User: The target is a bacterial cupin domain-containing protein: MALDAHAAPSEHFTGVAHVERQFRNGDPARASGASVTFEPGARTVWHLHPLGQTLIVTSGTGWVQQWGESKQTIEAGDVVTIPPGVKHWHGATATTAMTHVAIQEELDGHTVEWMDAVSAEPCDAN
The starting minibinder is: MRRRRGRRRRFVEEIEIVNADDNYKVGAEVRRIFASDDFENLELRLYPNEKGKLIATLTYVER

Here is the predicted structure of the unmutated complex.
């Protein structure tokens, strides 16, 4: 049994994802993160991190997309850096699960702003 | 749950993450291990140490 694994909250994810090994540094901590496994088809909603986010892909194949950009494939071994304040999402492909570690920093008590589900906003409309 | 006794050499590497640039050191090590045909079963875990510094631990085995 995975002792510290949890289902990802449905308000921030579509599909099934599992969060494990969550951490937040002790006081005064700035970095936080987790290992997240996305089942095929699962993804986050659009969100941003005020101080950016680093993803380190450890297994499988997935997607990352910054708002206004094309979707990019990510694979085990890839390190993805999302700039501060940039709206983005990430998840597995339709057919292959994906696991990554996510690392972000806290700014004034906040690490993330969650936004709309991915299918709600066409990225090419502008 | 009981498996046959494999005797693959296991590796453990630790990288202290002091600032954001250290994430790229971790990524470079993940990439190096993944690019090698000699290794498999790479896992990356992040834990704070007793001083609140983040330690990235990479574990992997000989193929």
């Amino acid at each position: 049994m995975a002792l510290d694994a949890h289902a990802a909250p449905s308000e921030h994810f579509t599909g099934v994802a599992h969060v494990e090994r969550q951490f937040r540094n002790g006081d005064p901590a700035r970095a936080s993160g987790a290992s997240v496994t996305f089942e095929p088809g699962a993804r986050t909603v659009w969100h941003l991190h005020p101080l950016g986010q680093t993803l380190i892909v450890t297994s499988g194949t997935g997607w990352v997309q910054q708002w206004g950009e094309s979707k990019q494939t990510i694979e085990a071994g890839d390190v993805v850096t999302i700039p501060p304040g940039v709206k983005h999402w990430h998840g597995a492909t339709a057919t292959t699960a994906m696991t990554h570690v996510a690392i972000q920093e806290e700014l004034d008590g906040h690490t993330v702003e969650w936004m709309d589900a991915v299918s709600a906003e066409p990225c090419d409309a502008n | 749950m009981r498996r046959r006794r494999g005797r693959r050499r296991r590796f453990v590497e630790e990288i202290e993450i002091v600032n954001a640039d250290d994430n790229y050191k971790v990524g470079a090590e993940v990439r190096r291990i993944f690019a090698s045909d000699d290794f498999e079963n790479l896992e990356l875990r992040l834990y704070p140490n007793e001083k609140g510094k983040l330690i990235a631990t990479l574990t992997y085995v000989e193929r």
All structures and binding changes here are computed, and none is confirmed by measurement.

Does the binder substitution E43D help or harm binding?

Advisor: Neither, by prediction, so the start remains the reference. The start has no reliable placement on the target. D43, on the binder's second strand, forms a salt bridge with target R21, but to no net benefit.

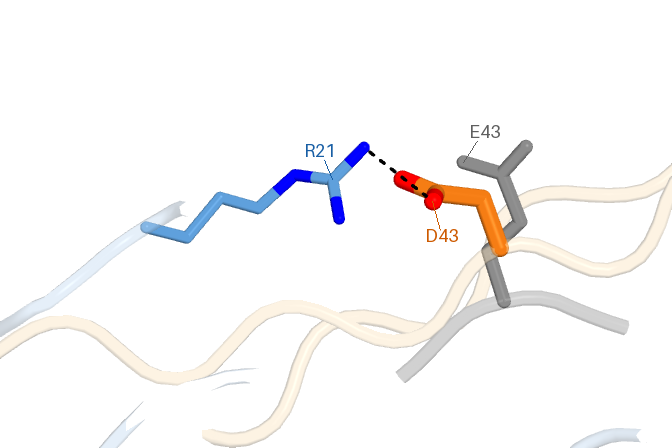
E43D beside target R21, with the old side chain gray, the new one orange and target residues blue. Only one of the repeated predictions is pictured each time, with dashes for its possible hydrogen bonds; the text counts only contacts that most of the models share.

User: Does P48S retain, exceed or fall short of the reference's binding?

Advisor: It is predicted to exceed it, and becomes the reference. Whereas the proline version has no dependable pose, S48 on the second strand hydrogen-bonds to target N25 and the backbone of R24. Removing proline may also relax the strand.

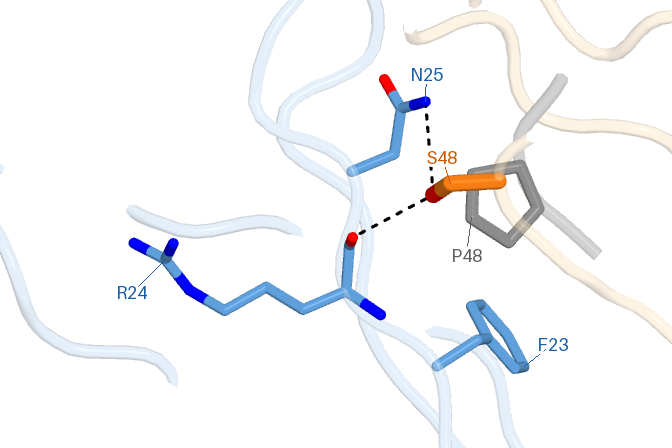
P48S with target F23, R24 and N25.

User: Would L44V mature affinity?

Advisor: No, it erodes predicted affinity. L44, on the second strand, rests against target I56 and V101, while the mutant has no settled pose. Valine may be too short to reach them.

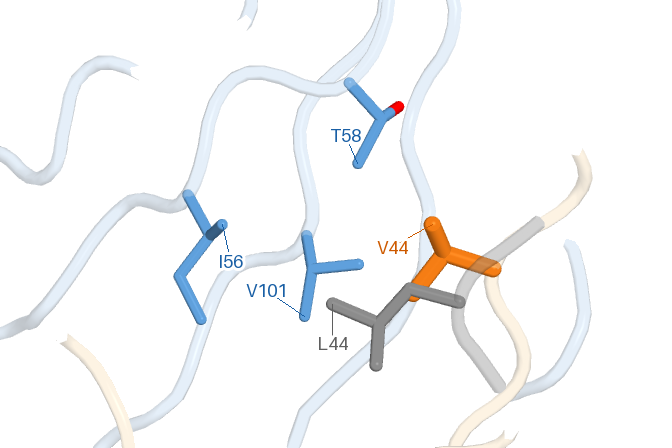
L44V with target I56, T58 and V101.

User: Does the L54V mutant bind more tightly or more loosely?

Advisor: More loosely, as modelled. L54, on the third strand, lies against target F23 and N25. With valine the placement becomes uncertain, suggesting that leucine's reach matters here too.

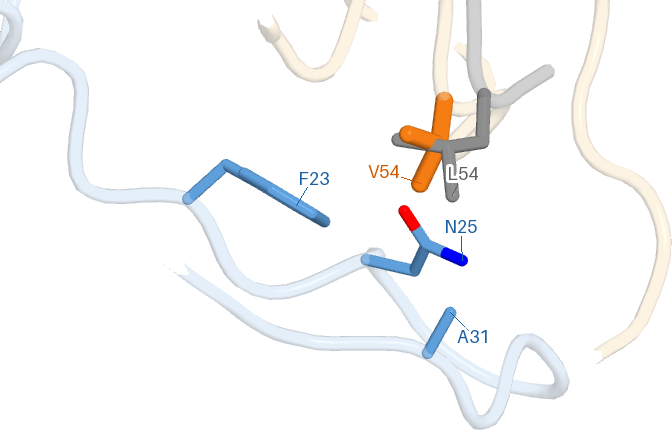
L54V with target F23, N25 and A31.

User: Predict the effect of L44P on complex formation.

Advisor: It is predicted to be strongly disfavoured. Leucine's packing against target I56 and V101 gives way to an unresolved pose. Proline lacks a backbone NH and probably distorts the strand as well.

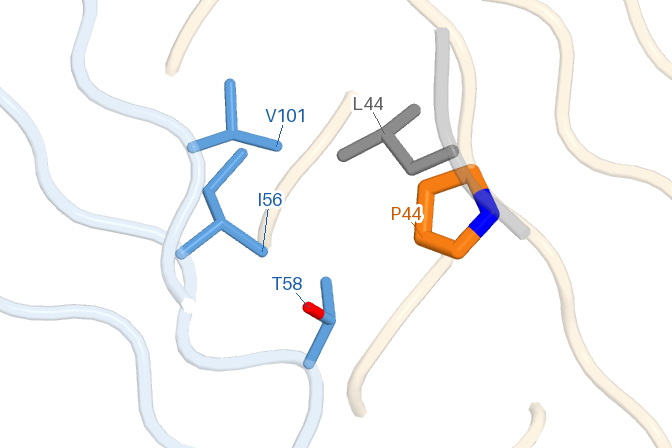
L44P with target I56, T58 and V101.

User: What's G27L+L46K+S48D likely to do to binding?

Advisor: It is expected to diminish it greatly. In the reference, the binder's helical G27 grazes target I56 and V79, L46 meets target F23 and I103, and S48 bonds to target R24 and N25. The mutant cannot be placed reliably. Crowding or a buried charge could be responsible, but the three effects cannot be separated.

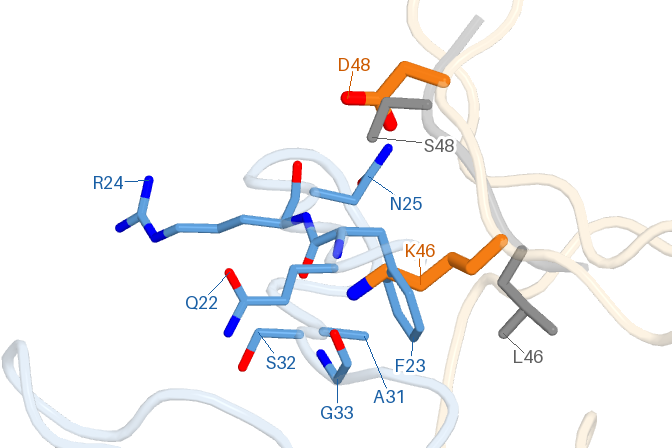
L46K and S48D laid onto the reference pose, with target residues including F23, R24 and N25.

User: Tell me plainly whether G52S helps or harms.

Advisor: It harms predicted binding. G52, on the third strand, makes a backbone hydrogen bond to target N25, and serine leaves the pose in doubt. That bond may depend on a backbone shape that glycine adopts more easily.

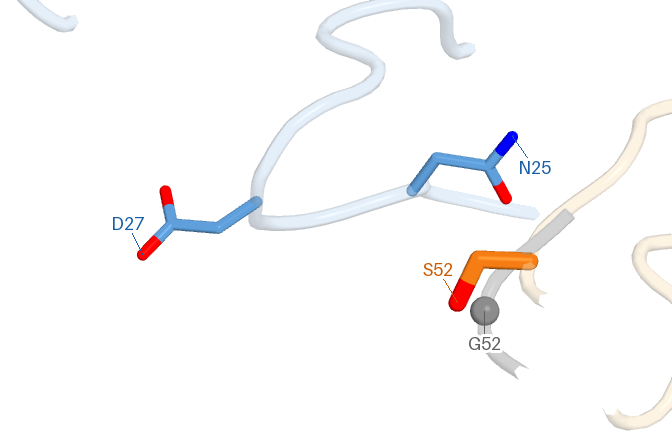
G52S with target N25 and D27.

User: Determine whether V30I retains, exceeds or falls short of the reference's binding.

Advisor: It retains it in the model, so V30 stays. This helix position trades contact with target I56 for G77, while binder N23 and Y24 lose their packing on target I103 and T81, respectively. The extra bulk seems merely tolerated.

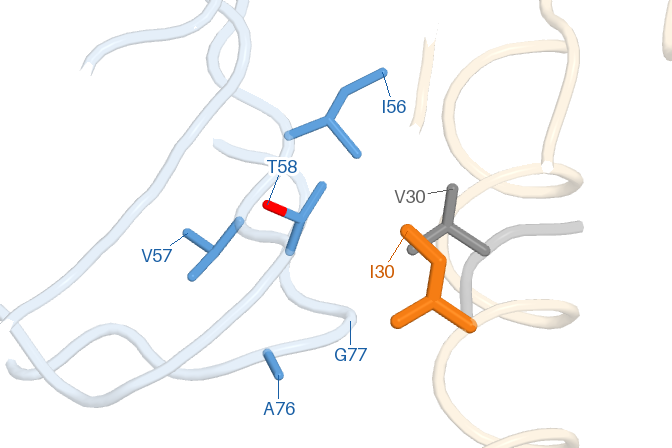
V30I with target I56, V57, T58, A76 and G77.

User: Would S48Y count as affinity-maturing?

Advisor: Yes, predicted affinity rises greatly, making this the reference. Serine's hydrogen bonds give way to a ring lying against target F23, R24, N25 and A29, plus a hydrogen bond to the backbone of target A31. Covering this partly nonpolar patch plausibly explains the gain. The binder's helix adjusts too: N23 loses target I103 and gains I56, V30 moves from target I56 to G77, F34 gains target S59, and Y24 stops packing against target T81.

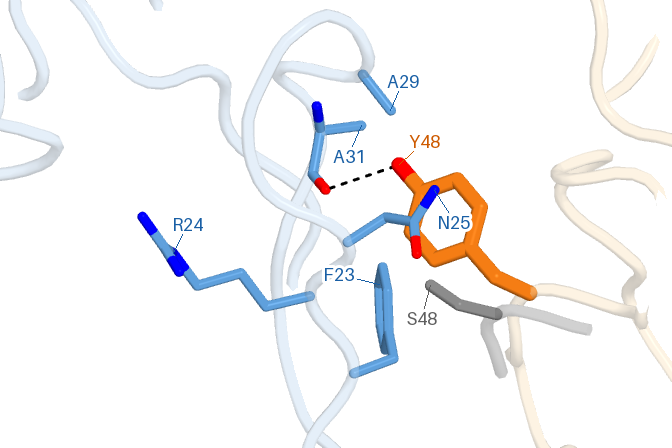
S48Y with target F23, R24, N25, A29 and A31.

User: Is binding tighter or looser with N23Y?

Advisor: Tighter, by prediction, and the substitution is carried forward. Tyrosine keeps this helix position's contacts with target T54 and I56 and adds I103. Its ring probably suits those isoleucines better than a small polar amide does.

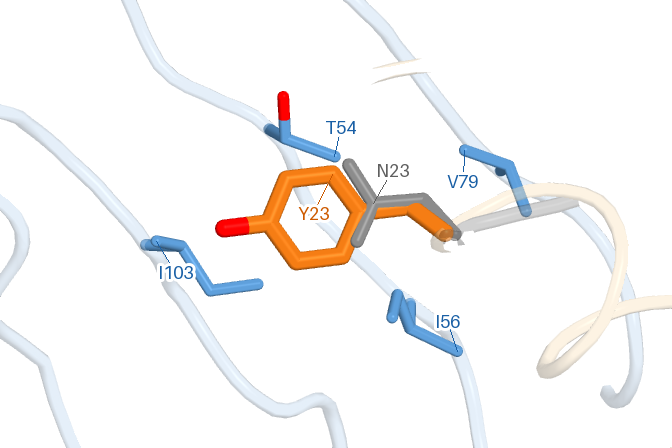
N23Y with target T54, I56, V79 and I103.

User: Predict how R31K+F34T+L46F affects complex formation.

Advisor: It is predicted to be favoured, and all three join the reference. K31 still touches target G77 but loses arginine's hydrogen bond there and its salt bridge to D78. T34 keeps target A76, giving up T58 and S59. F46 keeps target F23, V101 and I103, adding I56 and a backbone hydrogen bond to Q22.

Binder L44 also gains a backbone bond to target Q22, and R45 exchanges packing on target R21 for a salt bridge with E20. A better-seated strand may outweigh the helix's losses, though no single substitution can be credited.

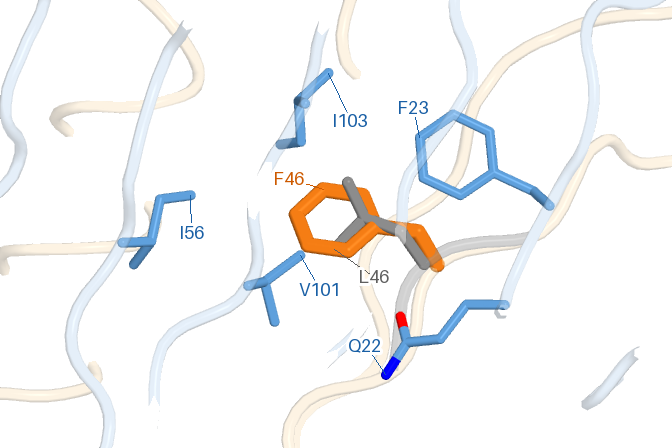
L46F with target Q22, F23, I56, V101 and I103.

User: What's G27I likely to do?

Advisor: Sharply diminish binding, the model predicts. Glycine only skims target I56, G77 and V79. Isoleucine presses on I56 and V79, and the binder shifts: its V30 and T34 gain contacts, but Y23 loses target T54 and I56, and Y24 loses target V79. The side chain appears to wedge the helix out of position.

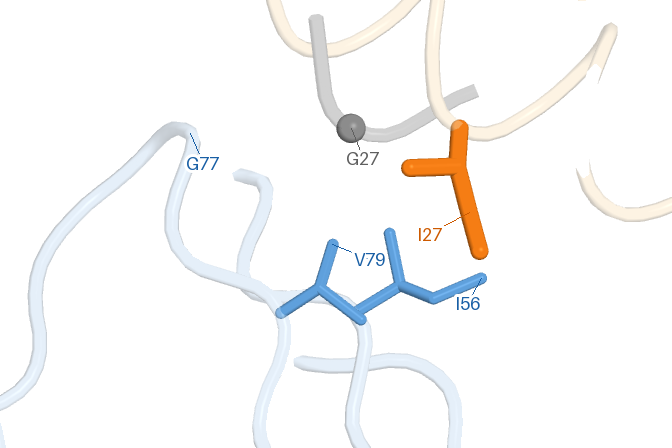
G27I with target I56, G77 and V79.

User: Does K31Y help or harm?

Advisor: Neither, really, as computed, so K31 stays. Lysine rests on target G77, whereas tyrosine only brushes A76 and G77. The binder's strand loses its bonds to target Q22 and E20, perhaps offset by E43 pairing with target R21 and V30 meeting target T58.

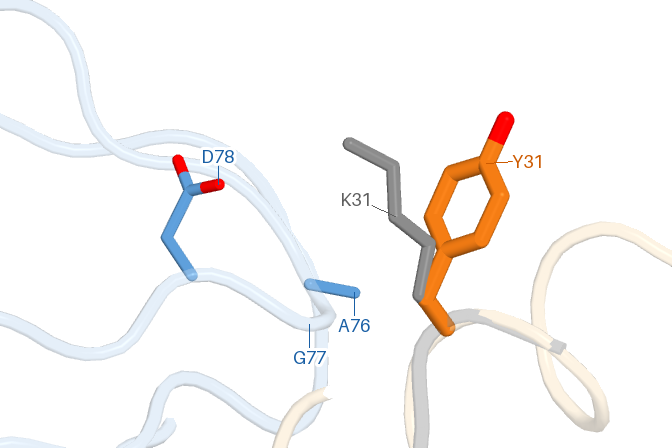
K31Y with target A76, G77 and D78.

User: Does L44N match, exceed or fall short of the reference?

Advisor: Its predicted binding falls far short. L44 bonds through its backbone to target Q22 and nestles among I56, T58 and V101, while the mutant finds no clear pose. A polar amide is probably costly to bury there.

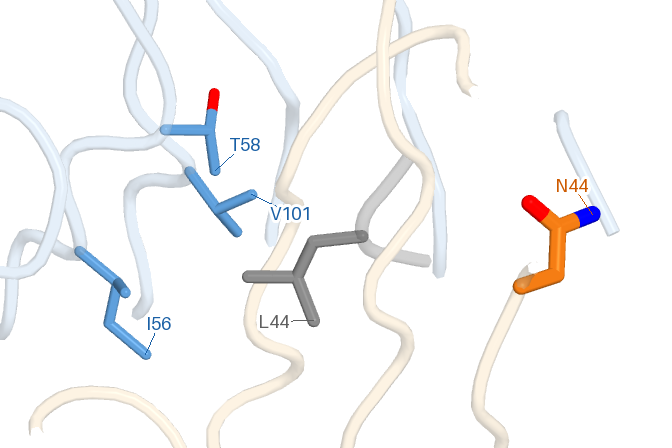
L44N laid onto the reference pose, with target I56, T58 and V101.

User: Would Y23W mature affinity?

Advisor: No, it severely erodes predicted affinity. Tryptophan touches the same target residues, T54, I56 and I103, but hydrogen bonds from binder Y24 to target T81 and from Y48 to target A31 disappear. The larger ring may disturb the fit, though the contacts only partly explain so large a drop.

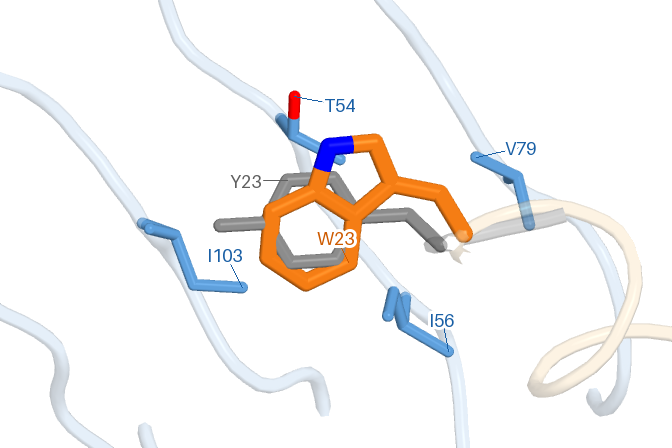
Y23W with target T54, I56, V79 and I103.

User: Does V30N bind more tightly or more loosely?

Advisor: Much more loosely, by prediction. Valine sits against target G77, and asparagine leaves no trustworthy pose. Since isoleucine is tolerated in an earlier reference, this position seems to need a nonpolar side chain.

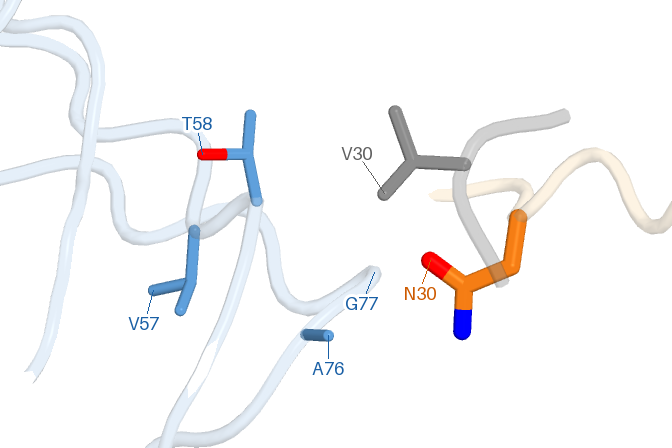
V30N laid onto the reference pose, with target V57, T58, A76 and G77.

User: Predict the outcome of L42V for complex formation.

Advisor: It is predicted to be essentially unaffected, so L42 stays. Either side chain at this loop position makes only glancing contact with target T58, which suggests little is at stake.

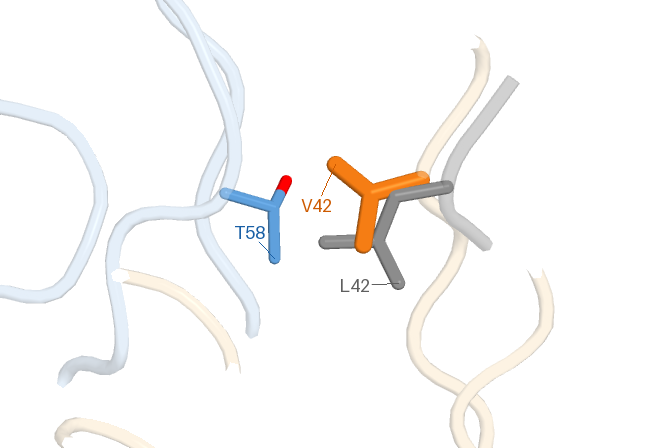
L42V with target T58.

User: What's G27T likely to do to binding?

Advisor: It is expected to diminish it greatly. Glycine's close approach to target I56, G77 and V79 gives way to an uncertain placement. As with isoleucine, there seems to be too little room.

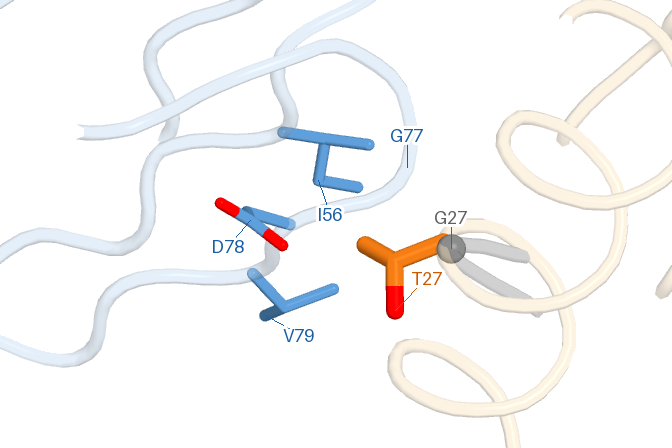
G27T laid onto the reference pose, with target I56, G77, D78 and V79.

User: Which design ranks best overall?

Advisor: The one carrying N23Y+R31K+F34T+L46F+P48Y relative to the start. Its predicted binding is far better, and its interface is modelled with confidence.

Its sequence is: MRRRRGRRRRFVEEIEIVNADDYYKVGAEVKRITASDDFENLELRFYYNEKGKLIATLTYVER

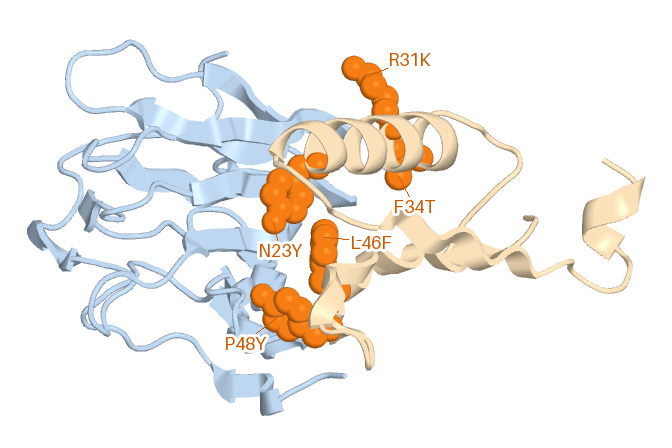
The final complex, with the target pale blue, the binder pale orange and side chains that differ from the start as orange spheres.

User: What does this target want from a binder?

Advisor: The predictions favour a strand and a helix that together cover the target's hydrophobic F23, I56, V101 and I103. On the binder's strand, that means leucine at 44 and a large nonpolar residue such as F46, both backbone-bonded to target Q22, with Y48 covering target F23 and A29 and bonding to A31. The neighbouring strand does better with G52 and L54 than with serine and valine.

On the binder's helix, they favour tyrosine at 23, glycine at 27 for close approach, and valine or isoleucine at 30. Binder positions 31, 42 and 43 tolerate the substitutions tried. They disfavour shorter, polar or proline residues at 44, a polar amide at 30, tryptophan at 23 and added bulk at 27.